Interviewer: What surface of the target does the binder cover?

Designer: Mainly two helical stretches and neighbouring loops of a DUF4649 domain-containing protein from Enterococcus. The binder is an antibody Fv. Every structure and binding outcome here is predicted, not measured.

Interviewer: The target sequence is MLEIHYVKNGSKETAQYEDAKAFLASQYLEVPPFQDHYLVEEARLDGTVLELPEATIGGLFHFLTTQTK

The starting Fv is VH: QVQLVQSGAEVKETGESLNISCKVSGNNFTKYSISWVRQMPGNGLEWMGRIDLRKLDTNYRPSFQGHVTISADKSTSTAYLQWRSLKASDTAMYYCARSHAFYYSDGYSPGPLDIWGQGTMVTVSS VL: EIVMTQSPLTLPVTPGAPASISCRSSQSSPNEDAVIPLDWYLQKPGQSPQLLIYLIDLRQSGVPDRFSGSGSGTDFTLKISRVEAEDVGVYYCMQNTDYLDFGQGTRLEIK

Predicted structure:
Amino acid sequence: MLEIHYVKNGSKETAQYEDAKAFLASQYLEVPPFQDHYLVEEARLDGTVLELPEATIGGLFHFLTTQTK
Amino acid sequence: QVQLVQSGAEVKETGESLNISCKVSGNNFTKYSISWVRQMPGNGLEWMGRIDLRKLDTNYRPSFQGHVTISADKSTSTAYLQWRSLKASDTAMYYCARSHAFYYSDGYSPGPLDIWGQGTMVTVSS
Amino acid sequence: EIVMTQSPLTLPVTPGAPASISCRSSQSSPNEDAVIPLDWYLQKPGQSPQLLIYLIDLRQSGVPDRFSGSGSGTDFTLKISRVEAEDVGVYYCMQNTDYLDFGQGTRLEIK
Repeated sequence: MLEIHYVKNGSKETAQYEDAKAFLASQYLEVPPFQDHYLVEEARLDGTVLELPEATIGGLFHFLTTQTK
Repeated sequence: QVQLVQSGAEVKETGESLNISCKVSGNNFTKYSISWVRQMPGNGLEWMGRIDLRKLDTNYRPSFQGHVTISADKSTSTAYLQWRSLKASDTAMYYCARSHAFYYSDGYSPGPLDIWGQGTMVTVSS
Repeated sequence: EIVMTQSPLTLPVTPGAPASISCRSSQSSPNEDAVIPLDWYLQKPGQSPQLLIYLIDLRQSGVPDRFSGSGSGTDFTLKISRVEAEDVGVYYCMQNTDYLDFGQGTRLEIK
């Protein structure tokens, strides 16, 4: 389960996805649920906090698609 | 409905310049990147490079760097593939294809190639 | 750059029979947190390529459910549960990383 704590227009919100793939697929929609610049306060994948180099939705997307550590 | 409409077939000679185009219809042009894909006669698909439509940043496969130029014009919603000097080996079908671009501070992550143009056949005689 | 190797290169199939196409990547992902961006494309005779499957196993809008993808690590598979005449064409896998590396293609033919 991917849990995302983010800020949308100044409001703190939370979204949940079954896995990372479900989140990535949601961004391929014609009107995706998140904009790239939204701040990510914390993202947690299967209980583990992700150490994001850039704490934005775009940064989370890049993190989840980067094949090297 | 998003469509990618490419310019018509070209018959050229070695050493000539060429500019082929890919016009994107629909909304939200700046949320996407455009890739160019070559298919030589009887062969498979080769990705050549792409351009994001917000910052106009290009990314090339190294074997194509310096041989072609990829560009775009936001005001006309059009991407371009350009040669300064064609070779006989440039004879191929050229496709443009769209993907989402997901931006971060240092660049963008592309999505799959979800919409393709109809192709532009380029024939280069020596 | 990643080398994507498809098998078989030519696949003759009786109409109504299942089909399976393999794709192997020259590199595995050492990042267990990352999704492998493995896509499948179909190019029908005389047409542009079209997206079938993205992110290993997600069907693009409008793609029939007889198409399915699977795989992990370096080994990926496209399956067609019942081949129809309209499925004829060349199938490409592609790993969507820094360079979009296509496999060499698998030509599906009706026999």

Numbering is sequential along each chain. Binder residues carry VH or VL; all others are the target's.

Does VH His100Arg/Tyr103Phe with VL Asp33Phe make the binder less effective?

Designer: No, it is predicted to bind better, and becomes the incumbent. In CDR-L1, VL Asp33 only grazes a largely hydrophobic patch, whereas phenylalanine settles against Leu45, Thr48, Leu50 and Phe63. In CDR-H3, VH Arg100 loses histidine's contact with Tyr28, and VH Phe103 keeps the backbone hydrogen bond to Asp36. Replacing a charge with a ring in that patch plausibly helps, but the three substitutions share the credit.

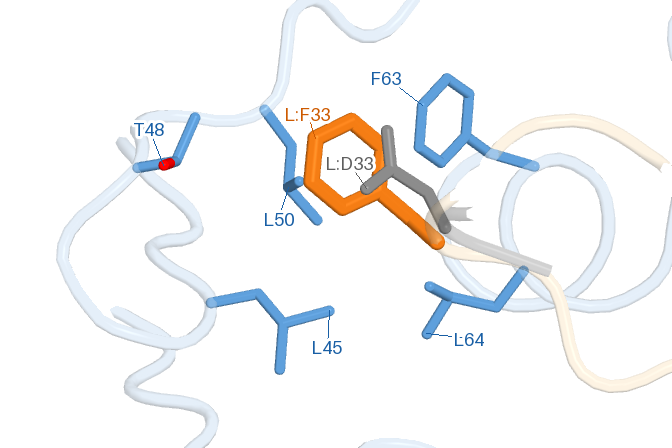
VL Asp33Phe beside Leu45, Thr48, Leu50 and Phe63, with the old side chain gray, the new orange and target residues blue. In every panel, a dashed line is a polar contact in that particular model; a bond that most other predictions lack is treated as absent in the text.

Interviewer: Would dropping VH Phe102Ile mean missing a better binder?

Designer: Yes, predicted binding improves, so this becomes the incumbent. Isoleucine keeps the contacts with Tyr28 and Phe61 but gives up Gln27. VH Arg100 now hydrogen-bonds to the Gln27 backbone and lies against Tyr28, while VH Tyr104 reaches Gly58. The smaller side chain may let its neighbours settle.

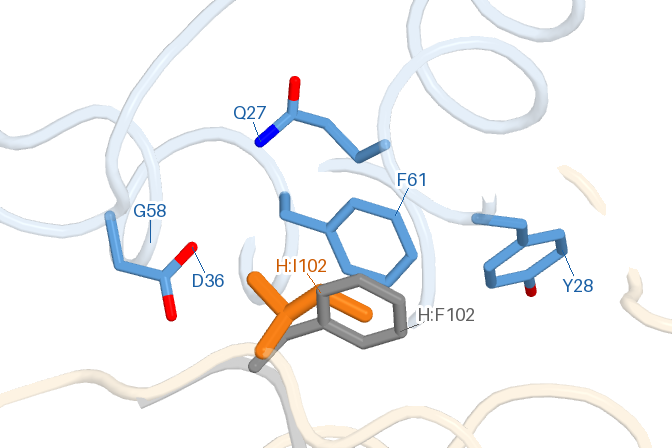
VH Phe102Ile with Gln27, Tyr28 and Phe61.

Interviewer: Does VH Phe103Tyr/Tyr104Phe with VL Leu55Ser tend to improve or spoil binding?

Designer: It spoils predicted binding badly. VH Phe104 lacks the hydroxyl for hydrogen bonding to His62. In CDR-L2, VL Ser55 trades leucine's contacts with Lys21, Leu24, Ala25 and Tyr28 for a backbone hydrogen bond to Lys21. VH Tyr103 still holds Asp36, so the other two are likelier culprits.

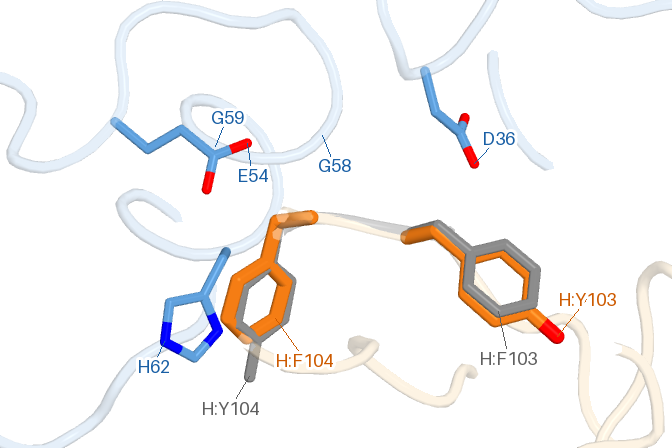
VH Tyr104Phe/Phe103Tyr with Asp36, Gly58 and His62.

Interviewer: With VH Ile102Val/Pro110Glu and VL Asn31Asp, would binding get stronger?

Designer: No, it is expected to weaken. VH Val102, one carbon shorter, keeps Phe61 but loses Tyr28. VH Glu110, like proline, hardly meets the target. VL Asp31 gains a hydrogen bond to Thr68, and VH Arg100 a salt bridge to Asp36, apparently without compensating.

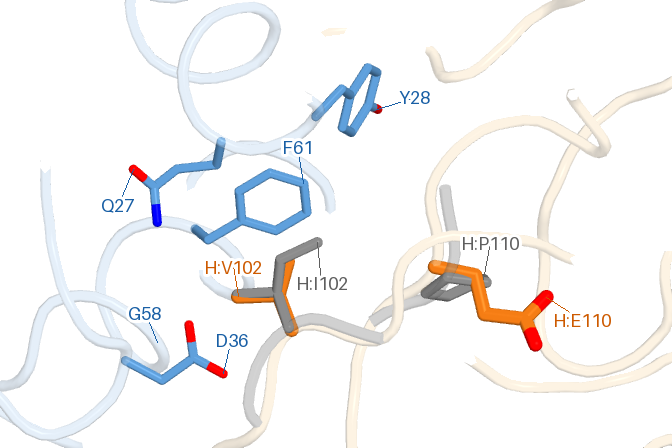
VH Ile102Val/Pro110Glu with Tyr28, Asp36 and Phe61.

Interviewer: Does VH Ser109Phe make the binder less effective?

Designer: Yes, much less, in the prediction. Serine sits against Phe61 and hydrogen-bonds to His62. Phenylalanine loses both and merely brushes Gln67, suggesting that this spot suits a small polar side chain.

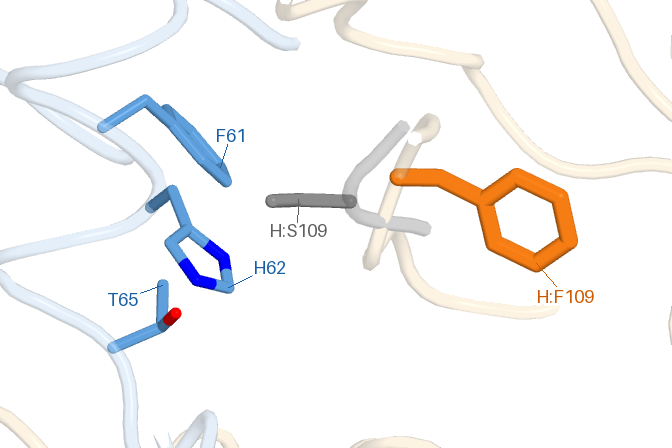
VH Ser109Phe with Phe61, His62 and Thr65.

Interviewer: I'm tempted to skip VH Ile102Trp with VL Val35Ala/Leu55Tyr. Would I miss a better binder?

Designer: No, predicted binding falls sharply. The model cannot place this variant reliably, so its contacts are unknown. In the incumbent all three positions make hydrophobic contacts, VL Val35 with Ala20 and Leu24. Enlarging two and trimming the third may disrupt that fit.

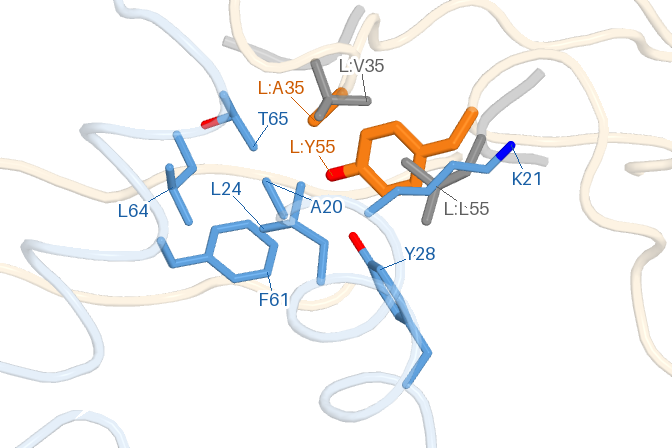
VL Leu55Tyr/Val35Ala with Ala20, Lys21, Leu24 and Tyr28.

Interviewer: Does VH Pro112Trp help or harm binding?

Designer: It does great harm, as modelled. Tryptophan keeps proline's contact with Tyr28 and adds a backbone hydrogen bond to it. However, VH Ile102 loses Tyr28, and VH Tyr104 loses Gly58 and its hydrogen bond to His62. Added bulk or lost rigidity probably shifts CDR-H3.

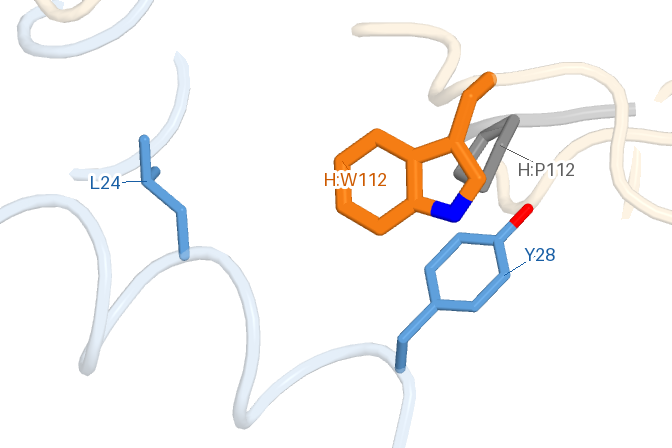
VH Pro112Trp with Leu24 and Tyr28.

Interviewer: If the binder carried VH Ser33Val/Arg100His/Phe103Glu, would it bind more strongly?

Designer: No, predicted binding weakens. VH position 33, in CDR-H1, makes no lasting contact either way. VH His100 still touches Tyr28, and bonds to its backbone instead of Gln27's. VH Glu103 keeps the backbone bond but brings negative charge beside Asp36, a plausible source of repulsion.

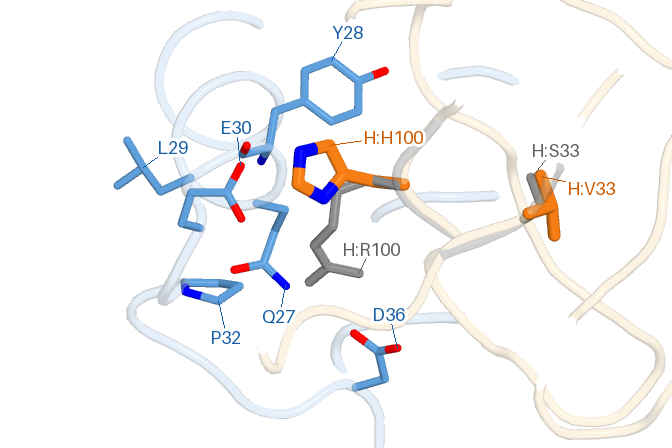
VH Arg100His/Ser33Val with Gln27, Tyr28 and Asp36.

Interviewer: Is the binder less effective with VH Gly111Pro?

Designer: Yes, far less, by prediction. Both residues only skim Tyr28, yet with proline, VH Arg100 and VH Ile102 lose that ring and VH Tyr104 loses its His62 hydrogen bond. The loop may need a backbone shape that glycine allows and proline cannot adopt.

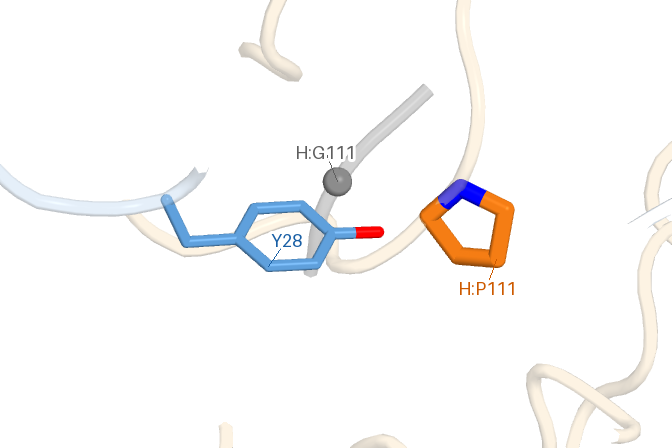
VH Gly111Pro with Tyr28.

Interviewer: Would leaving out VH Phe103Leu cost me a better binder?

Designer: No, computed binding declines. Leucine keeps the backbone bond to Asp36 and adds side-chain contact there, and VH Arg54 gains a salt bridge to it. VH Tyr104 loses Gly58, but the contacts do not clearly explain the decline.

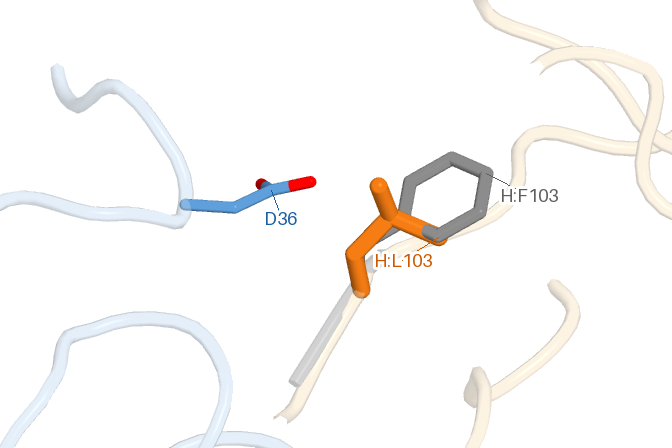
VH Phe103Leu with Asp36.

Interviewer: Does VL Leu55Ala improve or spoil binding?

Designer: It is predicted to spoil it. Leucine spans Lys21, Leu24, Ala25 and Tyr28 on one helix, whereas alanine scarcely reaches Lys21. That hydrophobic surface is probably left poorly covered.

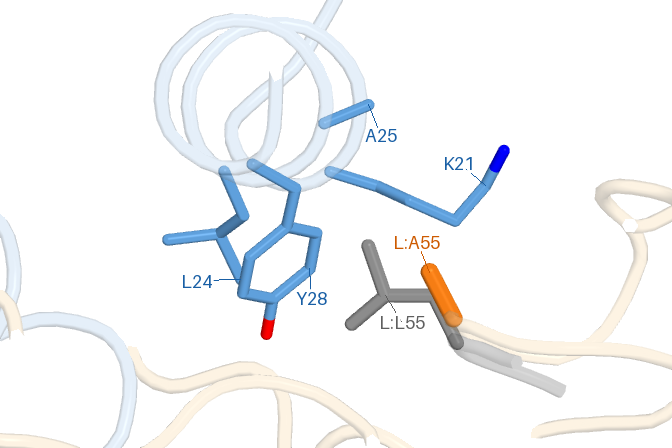
VL Leu55Ala with Lys21, Leu24, Ala25 and Tyr28.

Interviewer: Would VL Pro37Tyr strengthen binding?

Designer: No, it weakens in the model. Proline only grazes Thr65, while tyrosine contacts Leu24, Phe61 and Thr65 and hydrogen-bonds to Tyr28. Those gains leave the result unexplained; perhaps proline matters for the shape of CDR-L1.

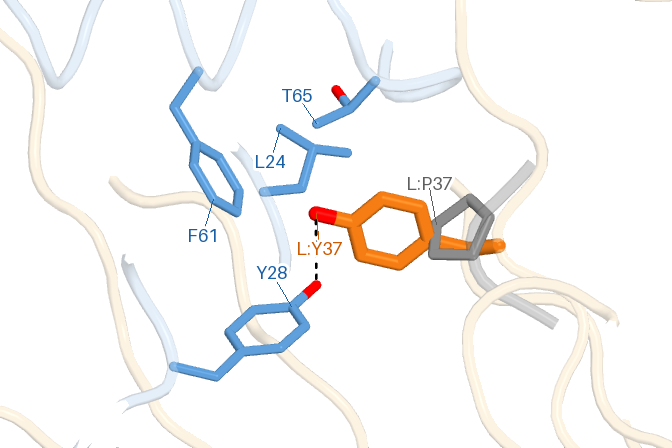
VL Pro37Tyr with Leu24, Tyr28, Phe61 and Thr65.

Interviewer: Does VH Ser105Lys/Pro112Glu with VL Asn31Asp make the binder less effective?

Designer: Yes, the predicted loss is large. VH Lys105 keeps the backbone bond to Glu54 but loses serine's side-chain bond, and forms no salt bridge. VH Glu112 puts charge against Tyr28, VH Arg100 shifts its bonding from Gln27 to Leu29 and Glu30, and VL Asp31 again bonds to Thr68. No single substitution can be blamed.

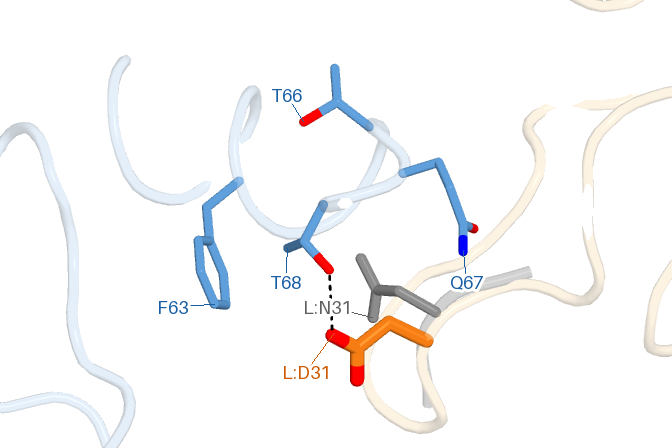
VL Asn31Asp with Phe63, Thr66, Gln67 and Thr68.

Interviewer: If I drop VH Tyr104Gly/Ser105Val with VL Asp57Gly, do I miss a better binder?

Designer: No, predicted binding is far weaker. VH Gly104 gives up tyrosine's hold on Gly58 and His62. VH Val105 touches Glu54 but can bond only through its backbone, and VL Gly57 loses the salt bridge to Lys21. Each removes a polar interaction, so all may contribute.

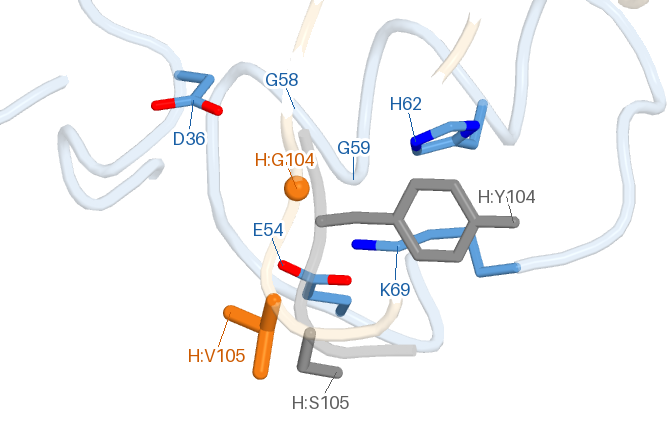
VH Tyr104Gly/Ser105Val with Glu54, Gly58 and His62.

Interviewer: Does VL Leu55Tyr alone help or harm?

Designer: It harms predicted binding. Tyrosine reaches Thr65 and adds hydrogen bonds to Lys21 and Tyr28, but loses Ala25, while VH Ile102 loses Tyr28. With alanine also worse, leucine's size seems to suit this spot.

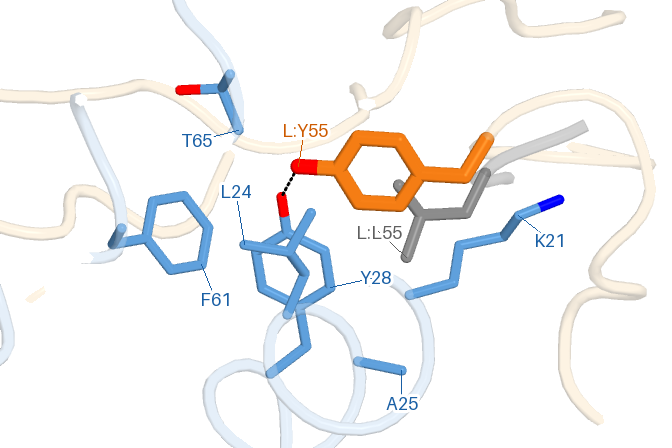
VL Leu55Tyr with Lys21, Leu24, Ala25, Tyr28 and Thr65.

Interviewer: With VH Tyr104Leu/Ser109Asn and VL Ser29Gly, would binding get stronger?

Designer: No, it is expected to weaken. VH Leu104 adds contacts with Glu54 and Lys69 but cannot hydrogen-bond to His62. VH Asn109 preserves serine's interactions and adds Gln67, while VL position 29 stays peripheral. The missing hydroxyl at VH 104 is a suspect, though not isolated.

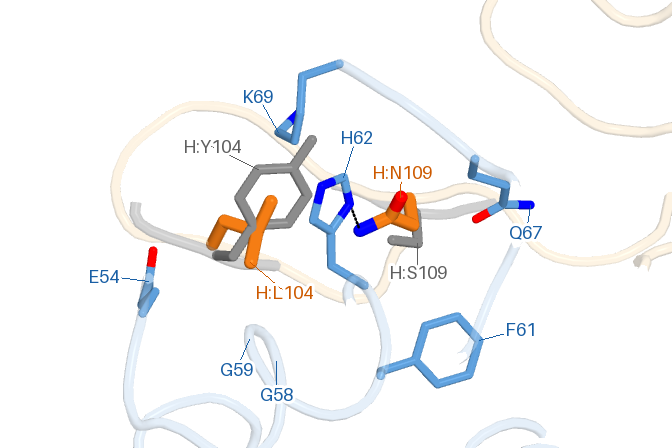
VH Ser109Asn/Tyr104Leu with Gly58, Phe61, His62 and Gln67.

Interviewer: Which design is best overall?

Designer: The one carrying VH His100Arg/Phe102Ile/Tyr103Phe and VL Asp33Phe. It is predicted to bind far better than the start, with a confidently modelled interface.

Its sequence is VH: QVQLVQSGAEVKETGESLNISCKVSGNNFTKYSISWVRQMPGNGLEWMGRIDLRKLDTNYRPSFQGHVTISADKSTSTAYLQWRSLKASDTAMYYCARSRAIFYSDGYSPGPLDIWGQGTMVTVSS VL: EIVMTQSPLTLPVTPGAPASISCRSSQSSPNEFAVIPLDWYLQKPGQSPQLLIYLIDLRQSGVPDRFSGSGSGTDFTLKISRVEAEDVGVYYCMQNTDYLDFGQGTRLEIK

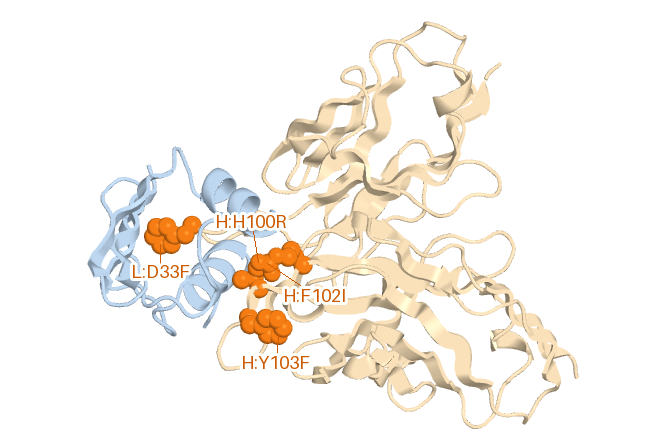
The final complex, with the target pale blue, the binder pale orange and side chains that differ from the start as orange spheres.

Interviewer: So what does this target want from a binder?

Designer: The predictions favor well-fitted hydrophobic side chains: isoleucine at VH 102 against Tyr28 and Phe61, leucine at VL 55 along the Lys21 to Tyr28 helix, and probably phenylalanine at VL 33 against Leu45, Leu50 and Phe63. The best design also sets VH Arg100 beside Gln27 and Tyr28, and VL Val35 against Ala20 and Leu24.

They favor keeping the polar partners too: VH Tyr104 and VH Ser109 for His62, VH Ser105 for Glu54, and VL Asp57 for Lys21, although only VH 109 is changed on its own. VH Phe103, VH Gly111, VH Pro112 and VL Pro37 are best retained, possibly for loop shape.

They disfavor large rings at VH 109, VH 112, VL 37 and VL 55, and possibly negative charge beside Asp36. Extra contacts are no guarantee of better predicted binding, especially when they pull VH Ile102 away from Tyr28.